Q: The target is a DUF2958 family protein from Dyadobacter: MSRLLTPAEQALLEENGMRTDQGNEIDPPPVVKLFAVNGVATWLLTELSPFYPGMAFGLADLNDGKPELDNVFMPELETVQFDDDGGFIVEKDEDFKPEYPLSVFTEAAIMCGKITEDPEQLALAQRRLESRAP

The starting design is a 90-residue minibinder: MKELKERILSLFPNPSRNDVKGVEFLLFLAKSEPVSEEVIEQAGKALFELERRFMEGKKDYEEWERERKSPEAQRRAGKLAIEILKKEAQ

Folding the sequences together gives this model.
């Protein structure tokens, strides 16, 4: 059904979404990385809703210096977003291999003003989170 | 739409992440043009799920669930919800 998600990815995202719905605190690594091919947006997703089809959750970077955790409606990502002559297409990064939980990616993105996969920035973000944890 | 989202969520005493997803889902469905029967059905089911959280534990829960769970009741509620949300988004 989804152009962007394999059945295995969809199952894992839904498993995470169900755990969150049940009130469990989880901090999984992102399951998939999606991006606009013209570079204006990136998403790192961890959840799909068990009740609201297409509602995902993750870290969103819309090229505005303010990456944030947000809900994402997958059908909007699976269609062309802009209607002027420059509509963009969202694709999945097939080489994405996260080694940190979403919280670390989120902290690093806030530090940098954009989603980053730089190992040094991610390691620094992890240390910052550990120093603030009670 | 962000302001409308916040107004709707203010009705929830302690909204969960899934409650936020449900509200945003309804708002996305309300953008549909034209409004298909599938959209109406999805809106009705989403509204039922969101409403259920207010009804759990109340005396009339079983009676409410019986009446509102029906596909016909959900379709009517979904259609109304979409109409209201489109109007409020103006």
């Amino acid at each position: 059904m989804s152009r962007l998600l394999t059945p295995a990815e969809q199952a894992l995202l839904e498993e995470n979404g169900m755990r969150t719905d049940q009130g469990n605190e989880i901090d999984p690594p992102p399951v998939v990385k999606l991006f606009a091919v013209n570079g204006v947006a990136t998403w790192l997703l961890t959840e799909l809703s068990p009740f609201y089809p297409g509602m995902a959750f993750g870290l969103a970077d819309l090229n505005d210096g303010k990456p944030e955790l947000d809900n994402v409606f997958m059908p909007e990502l699976e269609t062309v977003q802009f209607d002027d002559d420059g509509g963009f297409i969202v694709e999945k990064d097939e080489d994405f291999k996260p080694e940190y939980p979403l919280s670390v990616f989120t902290e690093a993105a806030i530090m940098c003003g954009k989603i980053t996969e730089d190992p040094e920035q991610l390691a620094l973000a992890q240390r910052r989170l550990e120093s603030r944890a009670p | 739409m962000k302001e409308l989202k916040e107004r709707i969520l203010s009705l929830f005493p302690n909204p969960s992440r899934n409650d936020v997803k449900g509200v945003e889902f309804l708002l996305f469905l309300a953008k549909s043009e034209p409004v298909s029967e599938e959209v109406i059905e999805q809106a009705g089911k989403a509204l039922f799920e969101l409403e259920r959280r207010f009804m759990e534990g109340k005396k009339d829960y079983e009676e409410w669930e019986r009446e509102r769970k029906s596909p016909e009741a959900q379709r009517r509620a979904g259609k109304l919800a979409i109409e209201i949300l489109k109007k409020e988004a103006q």

A: Every structure and binding outcome discussed here is predicted by computation rather than measured.

Q: How does the binder mutation Glu24→His stack up against the starting design, our baseline?

A: Roughly level in predicted binding, so the baseline stays. Glu24 hydrogen-bonds to the target's Asn71 but sits near its negatively charged Asp70. Histidine instead rests against target Met55 and Asn71, while binder Arg17 gains a hydrogen bond to target Thr20. The gains may simply offset the lost bond.

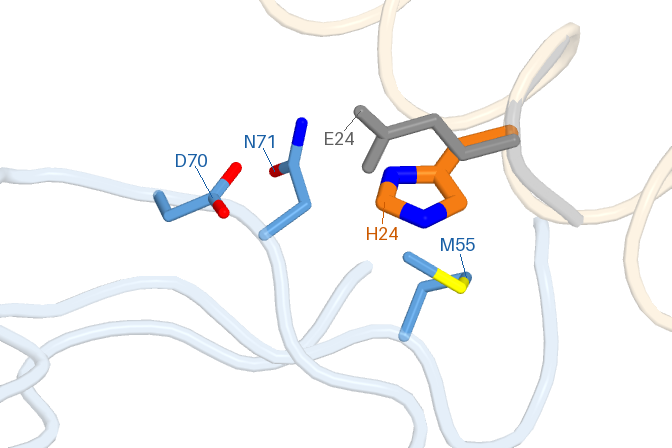
Binder Glu24→His, with the old side chain gray, the new one orange, and target Met55, Asp70 and Asn71 blue. In every panel, a dashed line is a polar contact in that particular model; some don't hold up in repeat predictions, and the text doesn't count them.

Q: Is Phe25→Leu likely to hurt the interaction?

A: Yes, it is predicted to hurt, so Phe25 stays. From the binder's second helix, its ring touches target Tyr52, Pro53, Met55 and Phe73. Leucine no longer reaches Pro53, and binder Lys31 loses its salt bridge to target Glu76. This hydrophobic patch probably suits a broad ring better.

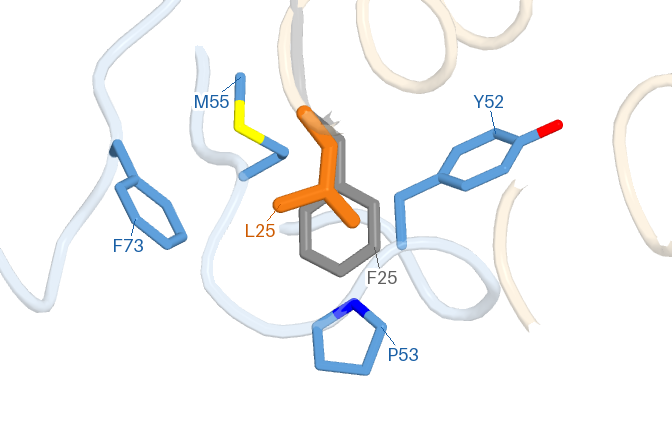
Phe25→Leu with target Tyr52, Pro53, Met55 and Phe73.

Q: Gly22→Ala: good idea or bad idea?

A: Bad idea; predicted binding drops, and glycine stays. Gly22 only grazes target Tyr52. Alanine presses against that ring, and binder Glu49 loses contact with it, suggesting that even an added methyl group disturbs how the tyrosine sits.

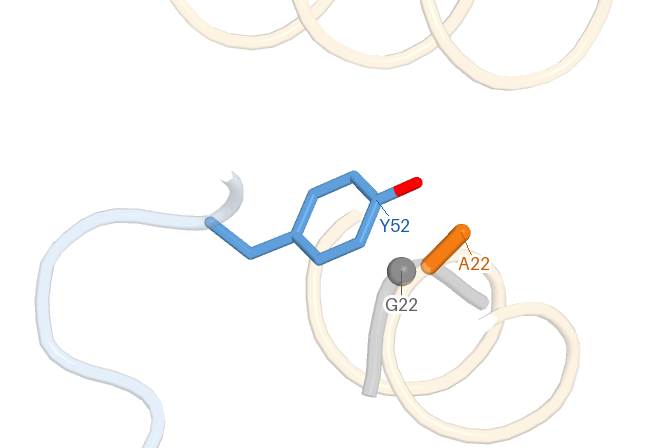
Gly22→Ala beside target Tyr52.

Q: How does Ala46→Lys compare with the baseline?

A: Far behind it in the predictions, so it is dropped. Ala46, on the binder's third helix, lies against target Tyr52. The lysine variant has no reliable bound position, plausibly because a long, charged side chain cannot fit there.

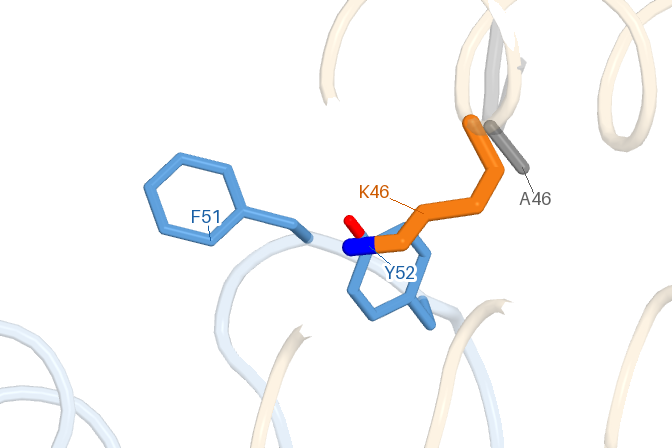
Ala46→Lys laid onto the earlier design's pose, with target Phe51 and Tyr52.

Q: Would Ala46→Trp harm the interaction?

A: Yes, the expected harm is large, and alanine stays. Tryptophan could in principle stack with target Tyr52, but no dependable arrangement of the complex emerges. Its bulk probably overwhelms the space that alanine occupies.

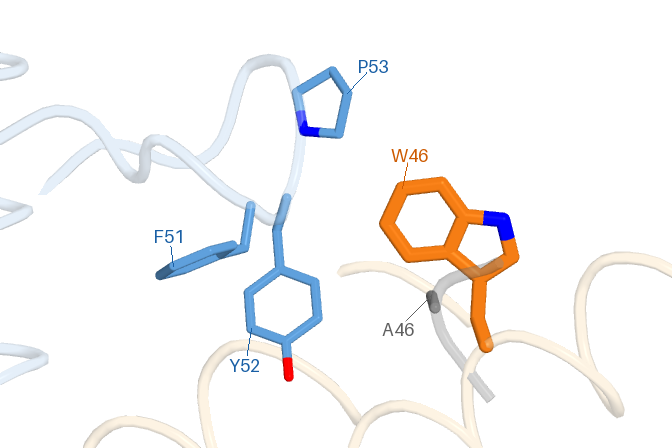
Ala46→Trp with target Phe51, Tyr52 and Pro53.

Q: Is Lys31→Arg a good or bad idea for binding?

A: Neither, really. Computed binding holds steady, and Lys31 stays. Both positive side chains form a salt bridge from the second helix to target Glu76, so the chemistry hardly changes.

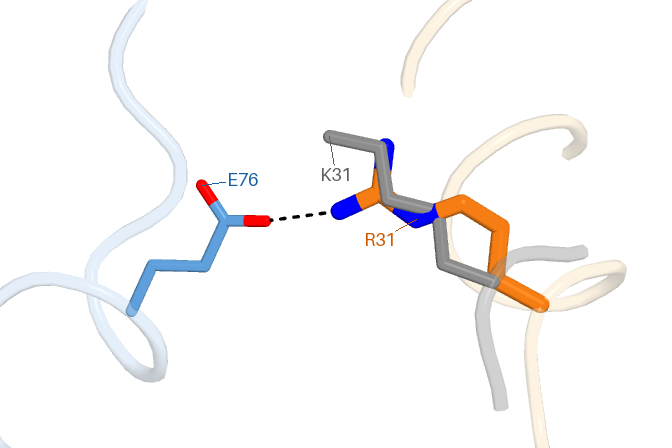
Lys31→Arg beside target Glu76.

Q: Where does Glu49→Met stand against the baseline?

A: About level in the predictions, so it is not kept. Either side chain leans from the third helix onto target Phe51 and Tyr52. Neither the more hydrophobic methionine nor a new hydrogen bond between binder Arg17 and target Thr20 brings an evident benefit.

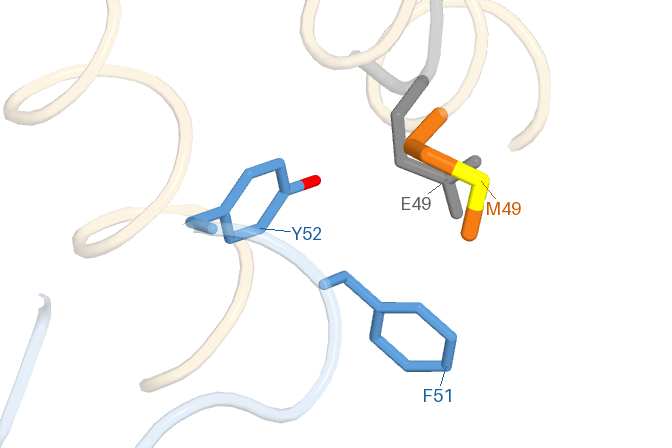
Glu49→Met with target Phe51 and Tyr52.

Q: Is Phe28→His likely to weaken binding?

A: No, it is predicted to help, and this variant becomes the baseline. Phe28, on the second helix, touches target Met55, Phe73 and Glu76. Histidine gives up Met55, keeps Phe73 and hydrogen-bonds to Glu76. A smaller, polar ring may suit this boundary between hydrophobic and charged surface.

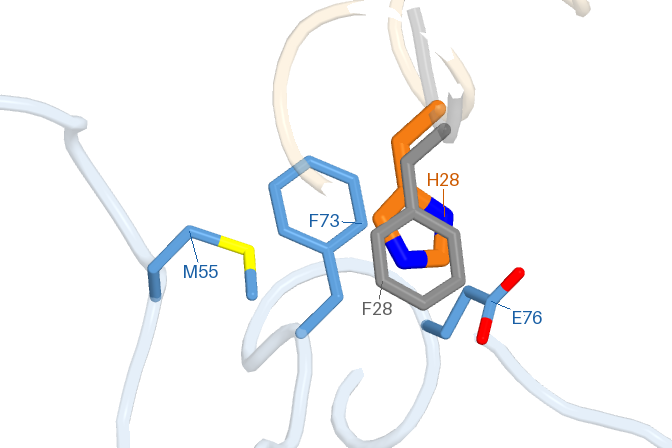
Phe28→His with target Met55, Phe73 and Glu76.

Q: Ala46→Val on this baseline: good move or bad?

A: Bad move; modelled binding falls, so Ala46 remains. Valine still touches target Tyr52, but binder Glu49 comes away from target Phe51 and Tyr52, and binder His28 loses its hydrogen bond to target Glu76. The branched side chain seems to nudge the partners out of alignment.

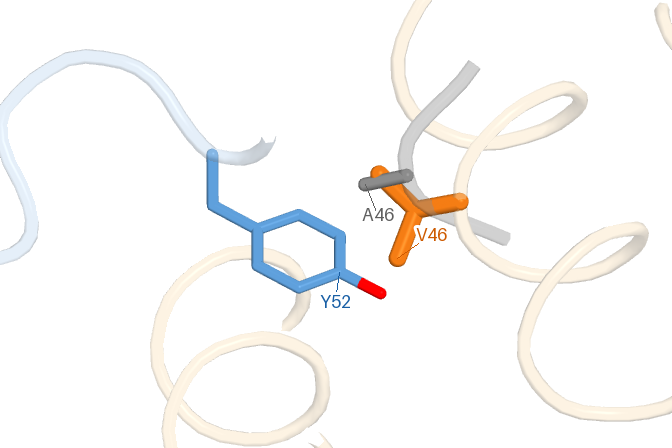
Ala46→Val beside target Tyr52.

Q: How does Glu49→Phe measure up?

A: Roughly level in predicted binding, and Glu49 stays. Phenylalanine meets the same target residues, Phe51 and Tyr52. With glutamate, methionine and phenylalanine each matching their baseline, this position appears tolerant of quite different chemistry.

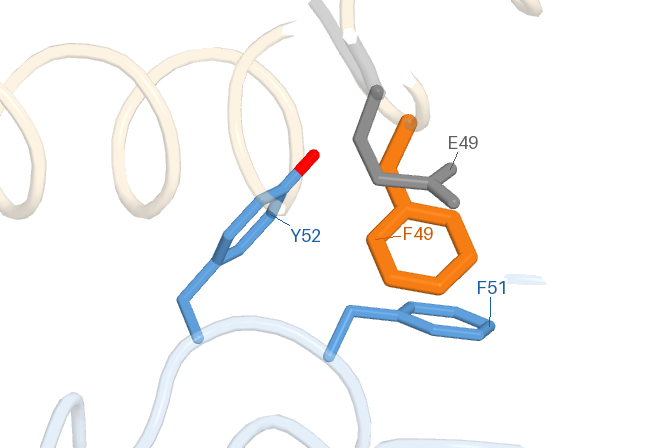
Glu49→Phe with target Phe51 and Tyr52.

Q: Should His28→Met be expected to hurt?

A: Yes, predicted binding weakens, so His28 stays. Methionine touches target Phe73 and Glu76 without histidine's hydrogen bond. Binder Lys31 also loses its salt bridge to Glu76, although binder Arg17 gains a hydrogen bond to target Thr20. A flexible chain may fit here less well than the compact ring.

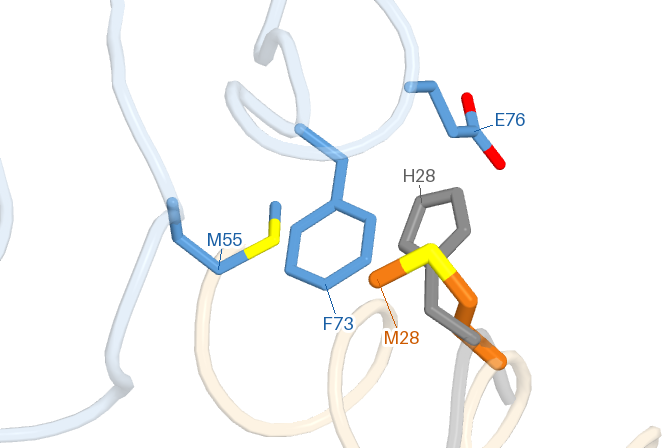
His28→Met with target Met55, Phe73 and Glu76.

Q: Lys31→Gln: good or bad for binding?

A: Neither; expected binding holds steady, and the baseline is unchanged. Glutamine gives up the salt bridge to target Glu76 and makes no lasting contact of its own, which suggests that the bridge contributes little.

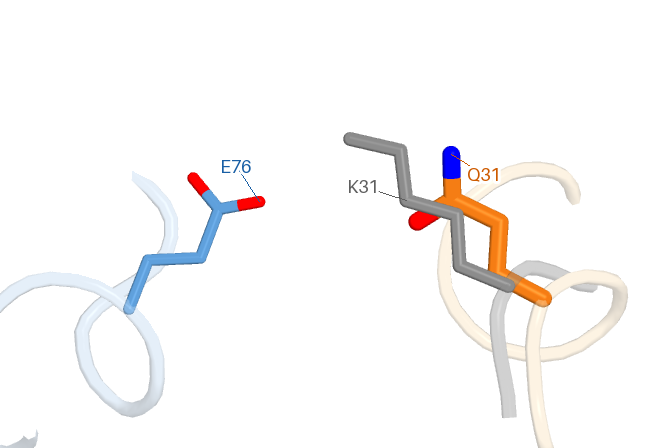
Lys31→Gln beside target Glu76.

Q: How does His28→Ile stack up against the baseline?

A: About even in the predictions, so His28 remains. Isoleucine keeps the contact with target Phe73, while target Glu76 loses both the hydrogen bond and its salt bridge to binder Lys31. Those links therefore seem dispensable. Methionine loses them too, and the contacts do not explain why isoleucine fares better.

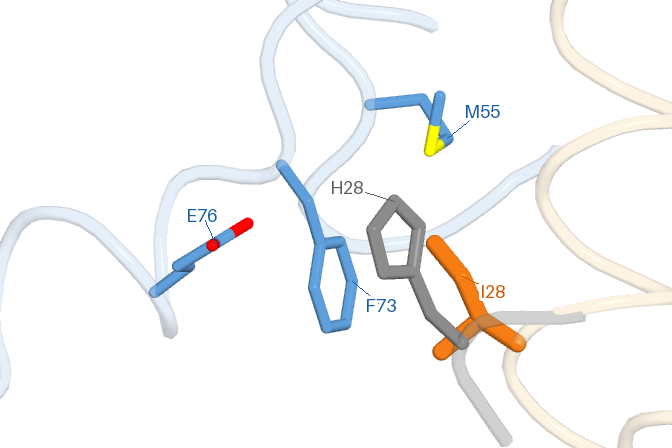
His28→Ile with target Met55, Phe73 and Glu76.

Q: With His28 in the binder, is Glu24→His likely to hurt?

A: Yes, this time it is predicted to hurt, and Glu24 stays. Histidine again trades the hydrogen bond to target Asn71 for contact with that residue and Met55. Binder Arg17 gains a hydrogen bond to target Thr20, and binder Lys21 reaches target Ser49. These contacts leave the difference from the first round unexplained, but a mutation's effect can evidently depend on its background.

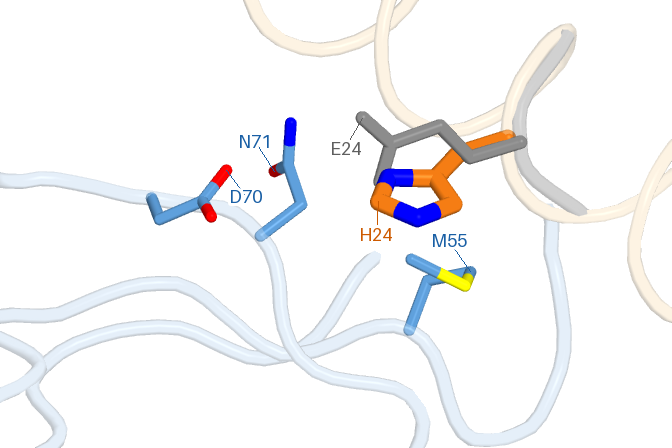
Glu24→His with target Met55, Asp70 and Asn71.

Q: Ala46→Tyr: good idea or bad idea?

A: Bad idea; computed binding drops sharply, and alanine stays. Where alanine fits against target Tyr52, tyrosine leaves the binder without a trustworthy placement. As with lysine and tryptophan, size is the likely cause.

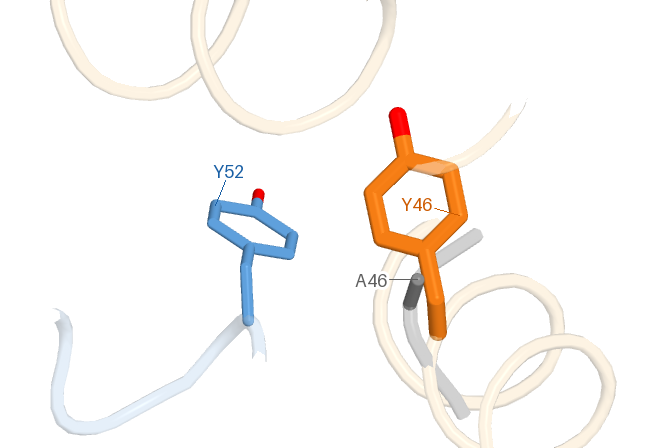
Ala46→Tyr beside target Tyr52.

Q: Where does Asn18→Ile land relative to the baseline?

A: Roughly level in modelled binding, so it is not adopted. Asn18, on the second helix, touches and hydrogen-bonds to target Asp21. Isoleucine keeps only the touch, so that bond appears to matter little.

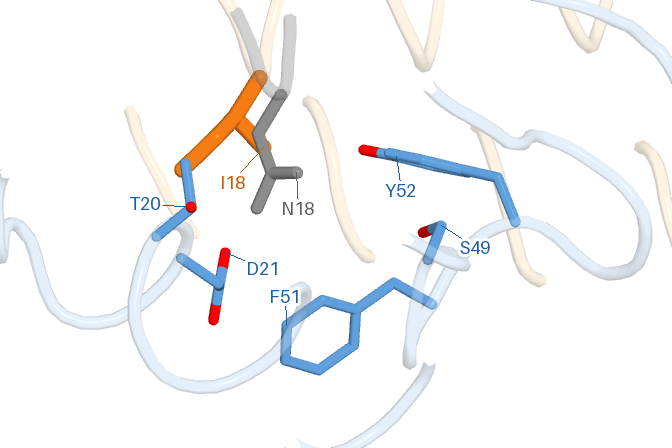
Asn18→Ile with target Thr20, Asp21, Ser49, Phe51 and Tyr52.

Q: Would Asn18→Lys harm the interaction?

A: No, it is expected to help, and it joins His28 in the new baseline. Lysine loses the hydrogen bond but stays against target Asp21 and also reaches target Phe51. Binder Lys21 leaves target Met55 and forms a salt bridge to Asp21, while binder Arg53 loses its own. The longer reach and extra positive charge near an acidic residue may both contribute, though Lys18 itself forms no salt bridge.

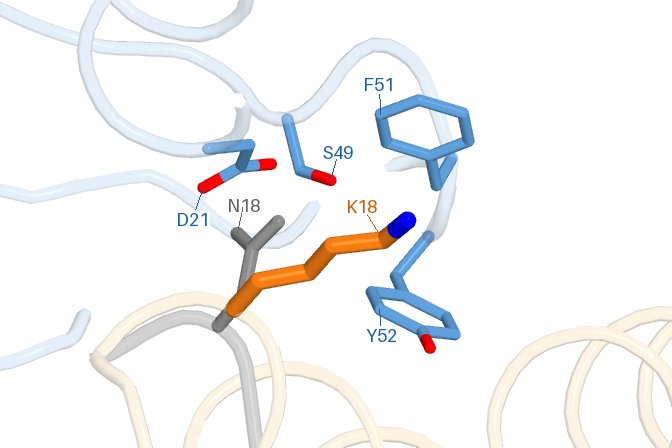
Asn18→Lys with target Asp21, Ser49, Phe51 and Tyr52.

Q: Is Lys18→His a good or bad move?

A: A bad one; predicted affinity falls, so Lys18 stays. Histidine keeps the contacts with target Asp21 and Phe51, adds target Tyr52, and hydrogen-bonds to both Asp21 and Tyr52. However, binder Lys21 loses its salt bridge to Asp21. That pairing, or the positive charge at position 18, may be worth more than the added bonds.

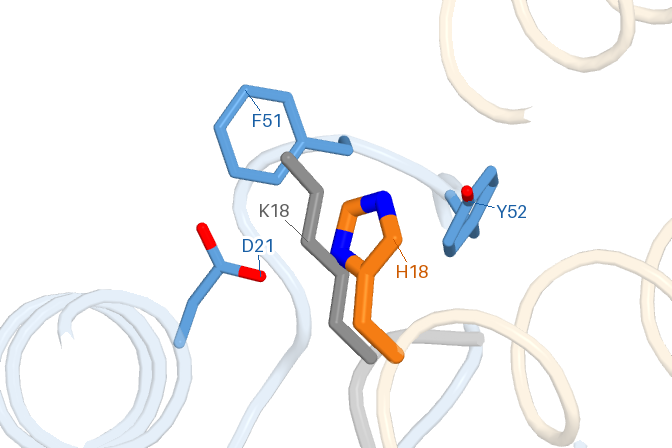
Lys18→His with target Asp21, Phe51 and Tyr52.

Q: How does Ala46→Gly compare with the baseline?

A: About level in the predictions, and Ala46 stays. Glycine only brushes target Tyr52, while binder Lys18 picks up a contact with that ring. Leaving room here seems to matter more than filling it.

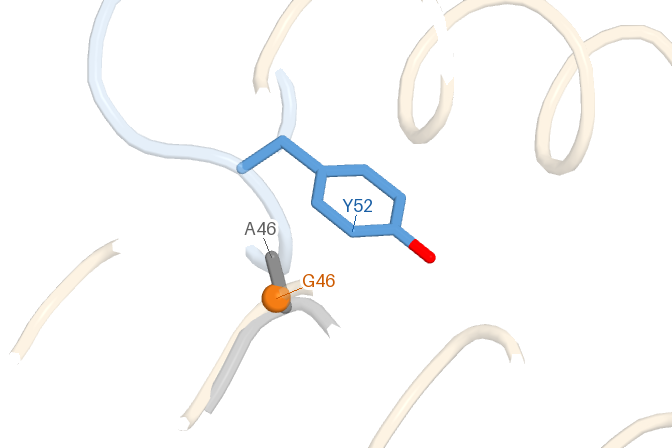
Ala46→Gly beside target Tyr52.

Q: Which design comes out best overall?

A: The one carrying Phe28→His and Asn18→Lys. It is predicted to bind far better than the starting design, and its interface is modelled with confidence.

Its sequence is: MKELKERILSLFPNPSRKDVKGVEFLLHLAKSEPVSEEVIEQAGKALFELERRFMEGKKDYEEWERERKSPEAQRRAGKLAIEILKKEAQ

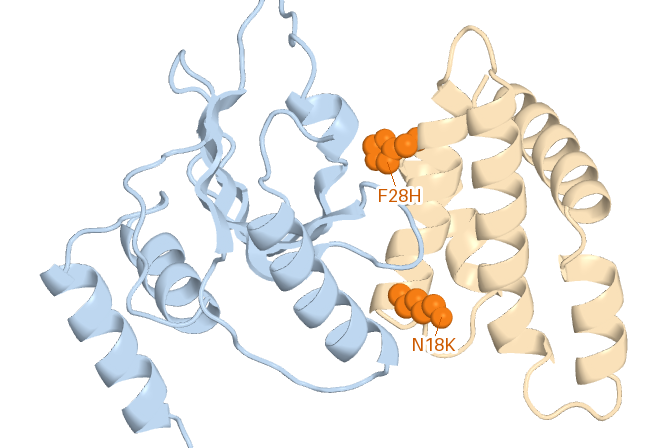
The whole final complex, with the target pale blue, the binder pale orange, and the changed binder side chains Lys18 and His28 as orange spheres.

Q: What does this target want from a binder?

A: The predictions favor a close fit around the target's Tyr52 and the neighboring hydrophobic patch of Pro53, Met55 and Phe73. Binder Phe25 spans all four and does better than leucine, while binder Leu50 adds contact with Tyr52. Beside that tyrosine, the binder does best with very small residues: glycine at 22, and alanine or glycine at 46.

They also favor positive charge facing the target's acidic Asp21 and Glu47. Binder Arg17 pairs with Glu47 and binder Lys21 with both, although neither position is varied here. Lysine is the best residue tried at binder position 18. At 28, histidine or isoleucine suits the spot against target Phe73, and with His28 present, glutamate is preferred to histidine at 24, facing target Asn71. Binder positions 31 and 49 accept every substitution tried.

In the binder, the predictions argue against alanine at 22, leucine at 25, methionine or phenylalanine at 28, histidine in place of Lys18 and, above all, side chains larger than alanine at 46.